# Side-chain replacements in a minibinder for a bacterial nucleotidyltransferase domain

The target is a bacterial polymerase beta nucleotidyltransferase domain-containing protein: MRFLKERLPISFLRLTLVKQWKMLSGWWNLLKTLSDRPEVNRLERFLHALVDRHSEELEFVVLFGSMARGNWSRGSDYDLLIGLRDEDDKRLIDRMAEFSPPADMDVEVFPYDRGEWQRMFREYHPLLLEALEYGVVLWDQGAFADMRETFRQWRESGRVQPWRSGWKIADSAA

The starting design is a 66-residue minibinder: MAERLRRERGPFPPTTPAERERARRTMAFARRRLRPARRRGDALKVAILSEVIALAEAGFPVTEPR

This is the structural model for those sequences.
């Protein structure tokens, strides 16, 4: 890749290669874990388009829900938690409209800005706990891995435990 | 949760016709997904989609006066 440095900015080349490498790593997990899911090639095409359009905004993309757990049924969607790098003034519904694929891809997106997913983590939001426990990480600049490490400590100490169809929180660490 | 909902109710609505139409389509999409999630007992998705709808309604009057 050094020979291309003199014809293109090094930051452009490195960003492009990093995006491909991260997609291939997530794709290997997708192929292994998700090989029997319906229309997985549509998810792959959406992820490529998502990263190409929004790569500088994305902190993480994590598959959750039934497709991640493996208890999907016919008609299930791919549910994607998207964490943005920065805070914005947009409402969740407006961000969903911006990031959503065409309706025929069976992909549903939940794009939270930095303040939102940080607060969701502090407040034990069930979407985020689901993603931390069962999620398939498709793209991560590092923040999701950091949260996952703290989440593992919470699980080990009993602060957070699966319970019924949700979670039991014992944060009063008395 | 309550604190997040209140902050999401800030200055609003979408100011352009295009933004309103996109938000309307996404709202309709969320509502169409809510019923099947209820039928199959998907408590997580019911909670998430209900939150999406509530935040959107707090931000503009999607439910028109009857």
């Amino acid at each position: 890749m050094r020979f291309l440095k003199e014809r293109l900015p090094i930051s452009f080349l490195r960003l492009t290669l990093v995006k491909q490498w991260k997609m291939l790593s997530g794709w290997w997990n997708l192929l292994k874990t998700l090989s029997d899911r319906p229309e997985v090639n549509r998810l792959e095409r959406f992820l490529h388009a998502l990263v190409d359009r929004h790569s500088e905004e994305l902190e993480f993309v994590v598959l959750f829900g039934s497709m991640a757990r493996g208890n999907w049924s016919r008609g299930s969607d791919y549910d994607l938690l998207i964490g943005l790098r920065d805070e914005d003034d947009k409402r969740l519904i407006d961000r969903m409209a911006e990031f959503s694929p065409p309706a025929d891809m069976d992909v549903e997106v939940f794009p939270y800005d930095r303040g939102e997913w940080q607060r969701m983590f502090r407040e034990y939001h069930p979407l985020l706990l689901e993603a931390l426990e069962y999620g398939v990480v498709l793209w991560d600049q590092g923040a999701f891995a950091d949260m996952r490490e703290t989440f593992r400590q919470w699980r080990e100490s009993g602060r957070v435990q699966p319970w019924r169809s949700g979670w039991k929180i014992a944060d009063s660490a008395a | 949760m309550a604190e997040r909902l209140r902050r999401e109710r800030g200055p609003f609505p979408p100011t352009t016709p295009a933004e309103r139409e996109r938000a309307r389509r996404t709202m309709a999409f969320a509502r169409r997904r809510l019923r099947p999630a209820r039928r199959r007992g998907d408590a997580l998705k019911v909670a998430i989609l209900s939150e999406v709808i509530a935040l959107a309604e707090a931000g503009f009057p999607v439910t028109e006066p009857r």

The target's site has a hydrophobic middle that includes Phe64, Ile93, Met96, Phe110 and Leu127. Around it lie an acidic patch (Asp77, Asp79, Asp106, Glu108), a loop bearing Arg91, and a chemically mixed stretch from Glu116 to His125. The binder meets this surface with two helices and their flanking loops.

All structures and binding changes here are computed, not measured. Each design is compared with the reference, the best design so far, beginning with the starting sequence.

## Arg33 to Glu

With glutamate in place of Arg33, predicted affinity falls sharply. This helix 1 arginine forms a salt bridge with the target's Asp77, and the variant cannot be placed reliably. The likely cause is repulsion between the new carboxylate and the acidic patch.

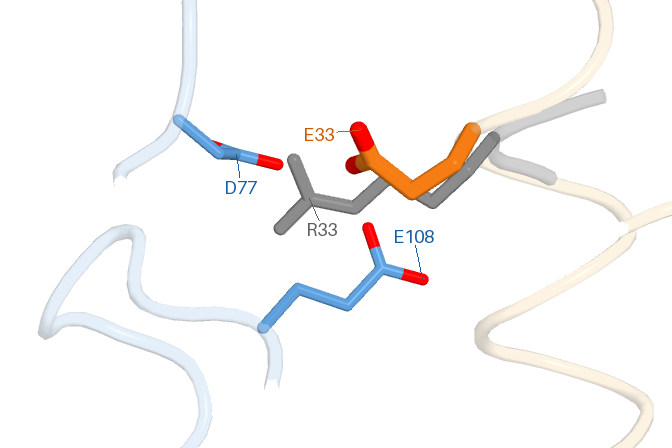
Glutamate (orange) in place of Arg33 (gray), overlaid on the reference pose beside target Asp77 and Glu108 (blue). Throughout, dashed lines are the polar contacts of just the one model drawn; the text counts only contacts that most of the models share.

## Glu8 to Gln, Gly59 to Asp

Glutamine in place of Glu8 and aspartate in place of Gly59 raise predicted affinity. Both sit in loops. Gln8 rests against target Arg119, where glutamate had no lasting contact. Asp59 lies against target Arg91, which glycine only grazed, and their opposite charges may help. Elsewhere, the binder's Phe12, Thr15 and Ala23 gain contacts with target Lys90, Arg91 and Ile93, respectively. This design becomes the reference.

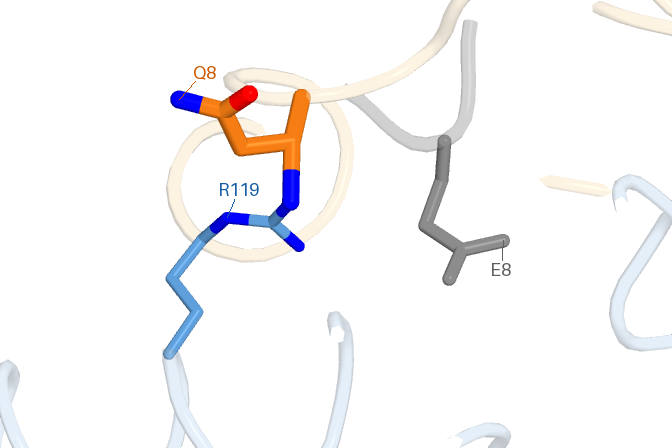
Glutamine in place of Glu8 near target Arg119, with the old binder overlaid on the new pose.

## Phe29 to Glu, Arg33 to Glu, Lys45 to Ala

With glutamate in place of both Phe29 and Arg33, and alanine in place of Lys45, the design is far less likely to bind, by the model. Phe29 has no stable partner in the reference, but Arg33 pairs with target Asp77 and Glu108, and Lys45, on helix 2, with target Asp79 and Glu108. No convincing pose remains, plausibly because this face turns from attracting the acidic patch to repelling it.

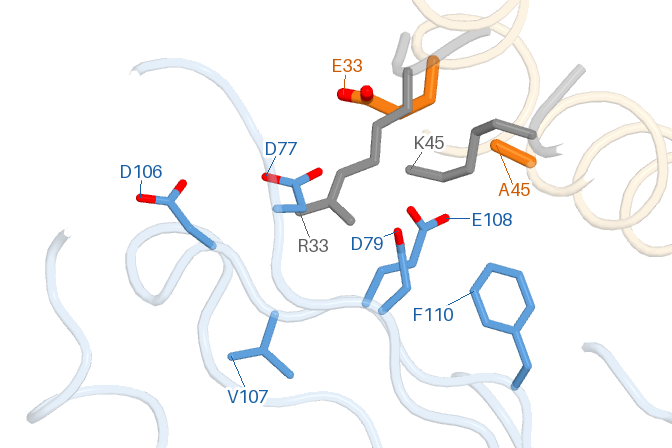
Glutamate in place of Arg33 and alanine in place of Lys45, overlaid on the reference pose near target Asp77, Asp79 and Glu108.

## Arg33 to Gln, Asp59 to Val, Phe60 to Lys

Glutamine in place of Arg33, valine in place of Asp59 and lysine in place of Phe60 make predicted binding much weaker. The pose is uncertain, but neutral glutamine cannot keep Arg33's salt bridges. The loop replacements also remove an acid and add a positive charge where the reference touches target Arg91. Any of these could contribute.

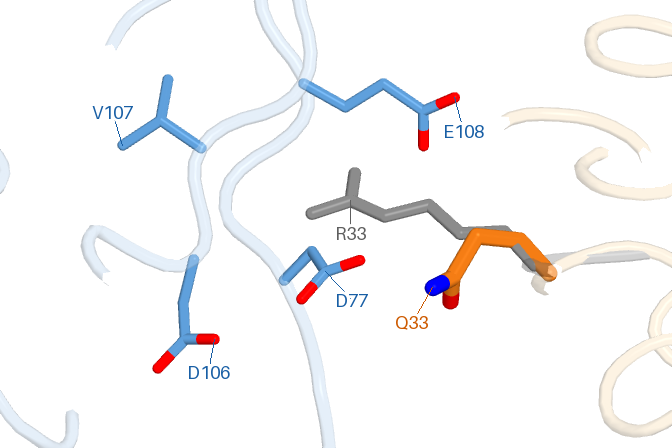
Glutamine in place of Arg33, overlaid on the reference pose near target Asp77, Asp106 and Glu108.

## Arg4 to Thr, Glu51 to Arg

Threonine in place of Arg4 and arginine in place of Glu51 lower predicted affinity greatly. In the reference, loop residue Arg4 hydrogen-bonds to the backbone of target Glu123, and Glu51 on helix 2 hydrogen-bonds to target His125. A long cation may suit that histidine poorly, though the variant gives no dependable structure to check.

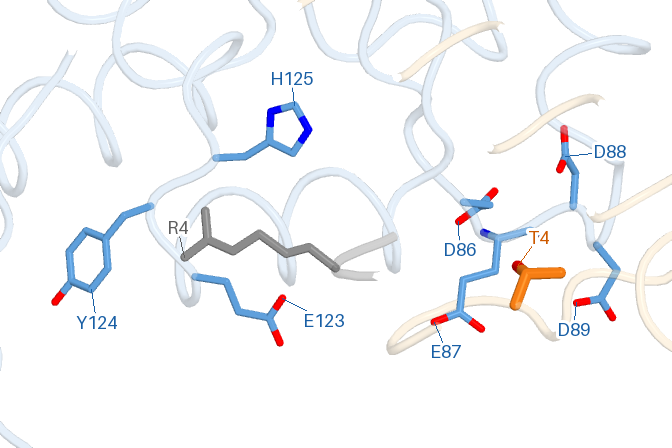
Threonine in place of Arg4, overlaid on the reference pose with target Glu123, Tyr124 and His125.

## Leu5 to Ala, Ile48 to Glu, Glu51 to Pro

With alanine in place of Leu5, glutamate in place of Ile48 and proline in place of Glu51, predicted binding is far weaker, and no reliable pose emerges. Leu5 normally touches target Met120, while Ile48 nestles among target Phe64, Phe110 and Leu127. Burying a charge there is probably costly, and proline may distort helix 2 as well as losing the hydrogen bond to target His125.

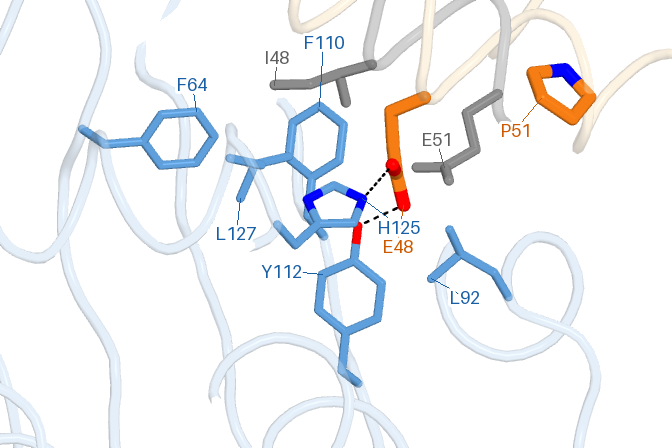
Glutamate in place of Ile48 and proline in place of Glu51, with target Phe64, Phe110, His125 and Leu127.

## Arg33 to Gln, Leu44 to Ile, Ile48 to His

Glutamine in place of Arg33, isoleucine in place of Leu44 and histidine in place of Ile48 bring a steep fall in predicted affinity. The model cannot settle on a pose. Arg33's charge is again gone, and a polar ring replaces a side chain from the hydrophobic middle. Isoleucine may also fit differently where Leu44 meets target Pro126 and Glu130.

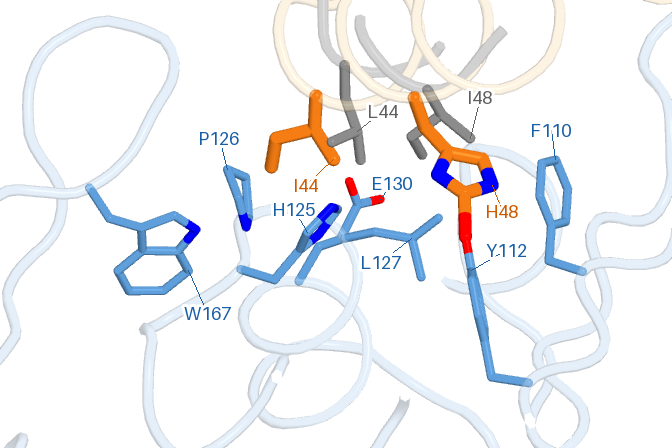
Isoleucine in place of Leu44 and histidine in place of Ile48, with target Phe110, Pro126, Leu127 and Glu130.

## Phe29 to Arg

Arginine in place of Phe29 strengthens predicted binding. The helix 1 phenylalanine had no lasting contact, and arginine only brushes target Glu108. Some contacts even disappear, including Lys45's salt bridge to that glutamate, so direct contacts explain little. Longer-range attraction to the acidic patch is a reasonable inference. Arg29 joins the reference.

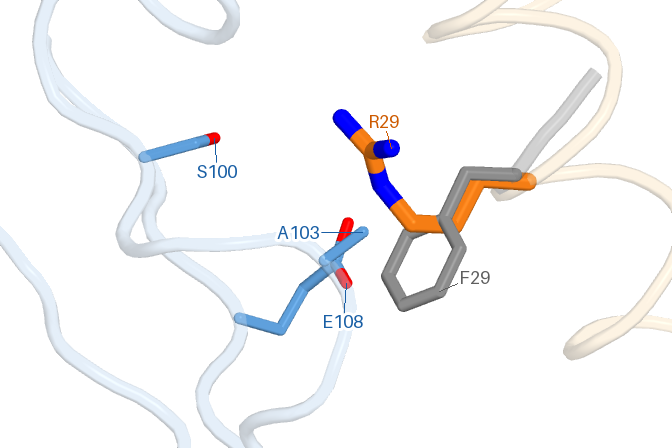
Arginine in place of Phe29, with target Ser100, Ala103 and Glu108.

## Leu5 to Ala, Thr16 to Ser, Ala56 to Thr

With alanine in place of Leu5, serine in place of Thr16 and threonine in place of Ala56, predicted affinity falls. Loop positions 5 and 16 hold no stable contact before or after, and position 56 on helix 2 still touches target Ile93. Binder Thr15 even regains a hydrogen bond to target Arg91, so the contacts leave the loss unexplained.

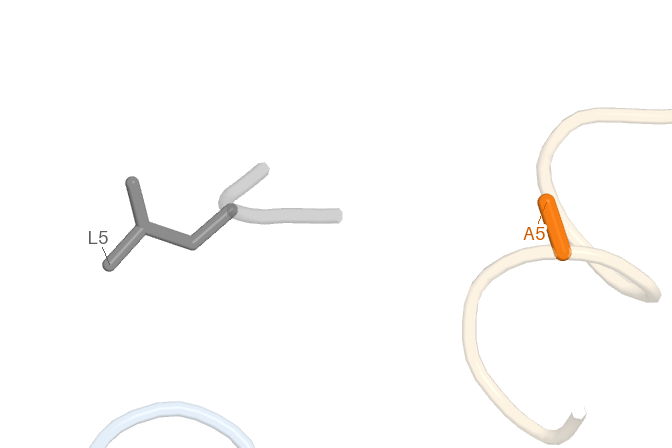
Alanine in place of Leu5, with the old binder overlaid on the new pose and no target residue close enough to draw.

## Leu5 to Met, Glu51 to Gln, Asp59 to Glu

Methionine in place of Leu5, glutamine in place of Glu51 and glutamate in place of Asp59 leave the design less likely to bind, by the model. Met5 finds no regular partner, Gln51 keeps the hydrogen bond to target His125, and Glu59 adds a salt bridge to target Arg91. Binder Pro13 loses its backbone hydrogen bond to that arginine. This loss, or the missing charge at 51, may outweigh the new bridge.

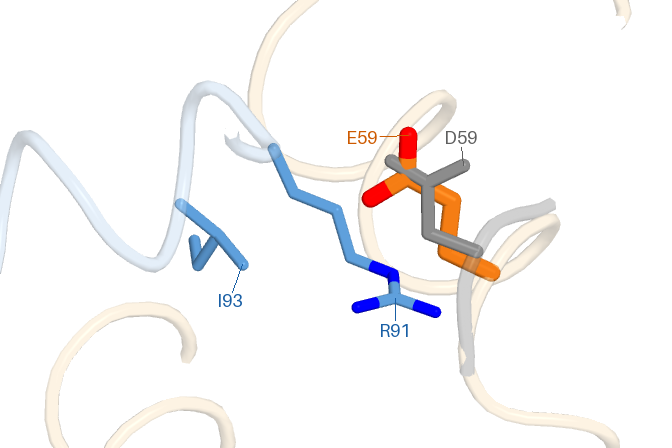
Glutamate in place of Asp59, with target Arg91 and Ile93.

## Arg7 to Lys, Thr15 to Tyr, Phe60 to Asn

With lysine in place of Arg7, tyrosine in place of Thr15 and asparagine in place of Phe60, predicted affinity hardly moves. Lys7 gains a hydrogen bond to the backbone of target Asp88 but approaches the target's positive Arg95. Tyr15 lies against target Arg91 and hydrogen-bonds to Asp94, while Asn60 gives up phenylalanine's packing against target Arg91 and Ile93. These loop changes may cancel, and none is kept.

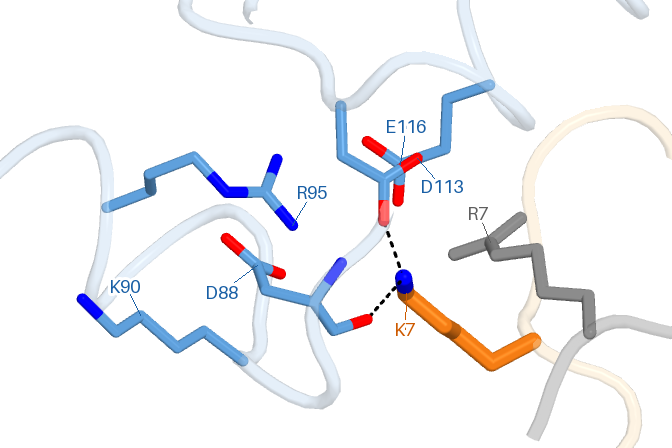
Lysine in place of Arg7 near target Asp88 and Arg95, with the old binder overlaid on the new pose.

## Gln8 to Glu

Glutamate in place of Gln8 leaves predicted binding about the same. Gln8 no longer has a consistent contact in this reference, and the restored glutamate only skims target Arg119. This suggests that Asp59 mattered more in their earlier joint gain, although the background has since changed. Gln8 stays.

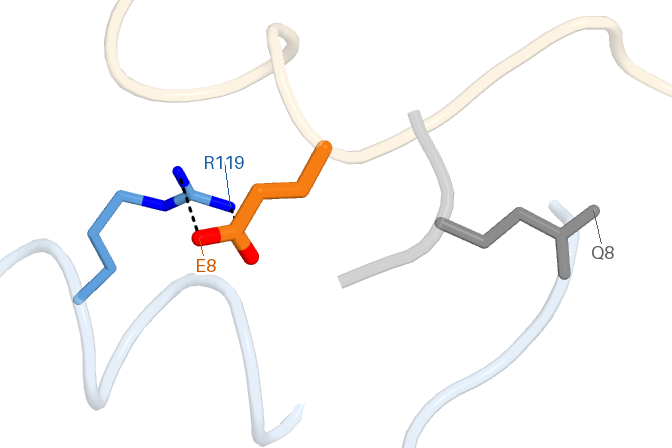
Glutamate in place of Gln8 near target Arg119, with the old binder overlaid on the new pose.

## Arg4 to Ala, Pro36 to Arg, Phe60 to Pro

With alanine in place of Arg4, arginine in place of Pro36 and proline in place of Phe60, predicted affinity rises. Neither Arg4 nor Pro36 engages the target steadily in the reference. Ala4 now tucks against target Arg119, Met120 and Glu123, adding backbone hydrogen bonds, and neighbouring Leu5 settles onto target Tyr112, Glu116 and Met120. On helix 1, Arg36 forms a salt bridge with target Asp77 and a hydrogen bond to the target backbone at Gly75.

These gains apparently outweigh Pro60's reduced contact with target Arg91 and Ile93, though no single replacement can be credited. All three enter the reference.

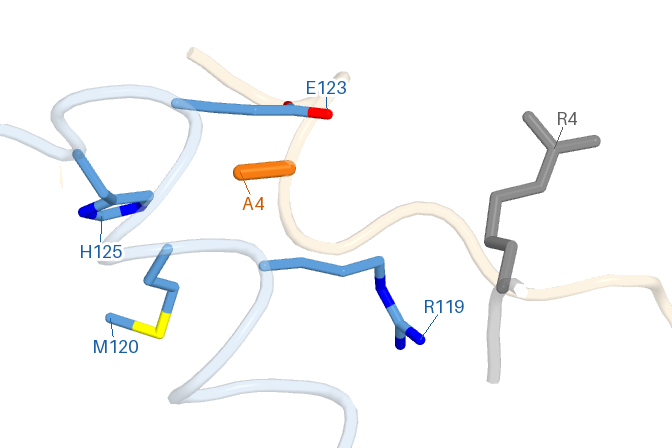
Alanine in place of Arg4 near target Arg119, Met120 and Glu123, with the old binder overlaid on the new pose.

## Ala43 to Leu

Leucine in place of Ala43 makes little difference to predicted affinity. Either side chain at this helix 2 position only grazes target Ser165, so the extra bulk seems to find nothing to fill. The reference keeps alanine.

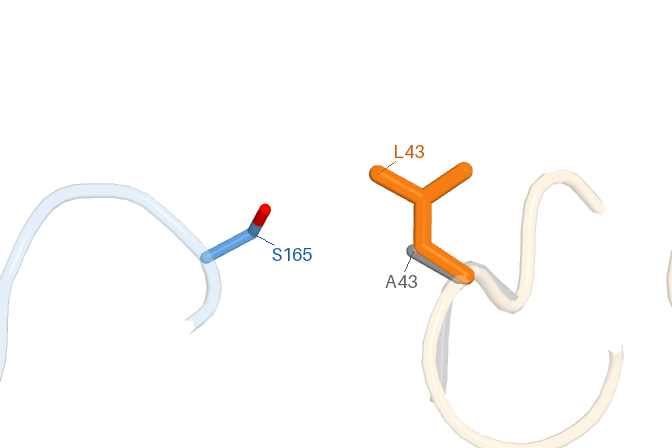
Leucine in place of Ala43, with target Ser165.

## Leu5 to Phe, Arg6 to Pro, Leu49 to Tyr

With phenylalanine in place of Leu5, proline in place of Arg6 and tyrosine in place of Leu49, the design is about as likely to bind, by the model. Tyr49 on helix 2 keeps leucine's contact with target Phe110 and adds a hydrogen bond to target Glu108. However, Phe5 loses leucine's packing, binder Ala4 loses its backbone hydrogen bonds, and position 6 stays unengaged. The effects may offset each other, and the reference stands.

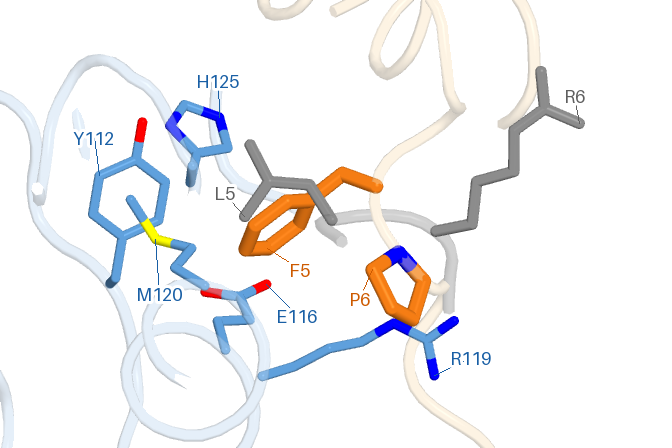
Phenylalanine in place of Leu5 and proline in place of Arg6, with target Tyr112, Glu116, Met120 and His125.

## Pro13 to Arg, Thr15 to Arg, Asp59 to Glu

With arginine in place of both Pro13 and Thr15, and glutamate in place of Asp59, predicted binding is essentially unchanged. Arg15 and Glu59 form salt bridges with target Asp94 and Arg91, respectively. Against that, Arg15 brings like charge near Arg91, binder Pro61 loses contact with it, and Arg13 lacks proline's packing against target Asp89. The trade appears even and is not carried forward.

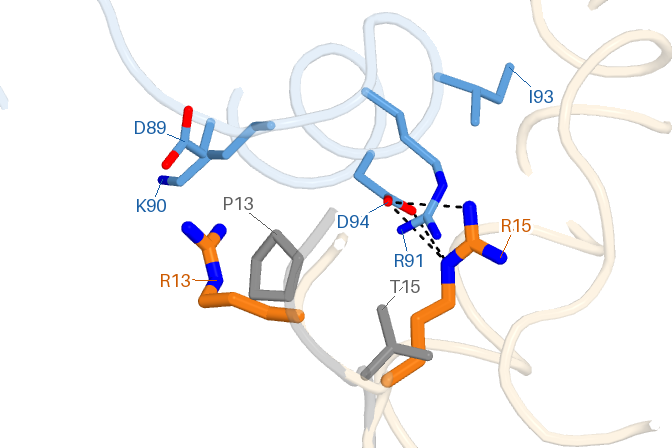
Arginine in place of Pro13 and Thr15, with target Asp89, Arg91 and Asp94.

## The resulting design

The best design carries Ala4, Gln8, Arg29, Arg36, Asp59 and Pro60, and its predicted binding is far stronger than the start's: MAEALRRQRGPFPPTTPAERERARRTMARARRRLRRARRRGDALKVAILSEVIALAEADPPVTEPR

In its confidently modelled interface, Arg29 forms a salt bridge with target Glu108 and hydrogen-bonds to the target backbone at Ala103 and Met105.

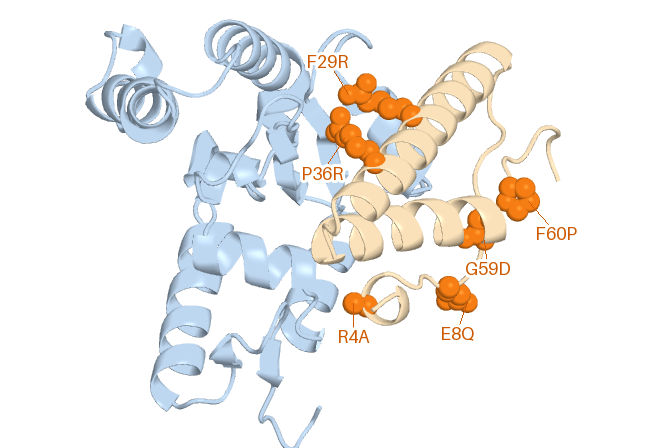
The whole final complex, with the target pale blue, the binder pale orange and side chains that differ from the start as orange spheres.

## What this target wants

The predictions favor positive side chains facing the target's acidic patch: arginine at binder positions 29, 33 and 36, and lysine at 45. Single replacements support this directly at 29 and 33. The best design covers the hydrophobic middle with nonpolar Ile48, Leu49, Val52 and Ala56, flanked by Thr26 and Leu44, and offers Glu51 to target His125. In its loops, small Ala4 and aliphatic Leu5 lie against target Met120, while Phe12 and Asp59 meet target Arg91.

The clearest thing to avoid is an acid at position 33. Charged or polar residues at 48, and arginine or proline at 51, also look unfavorable, though they appear only alongside other replacements. Extra salt bridges around target Arg91 bring no predicted gain in designs that lose other contacts there.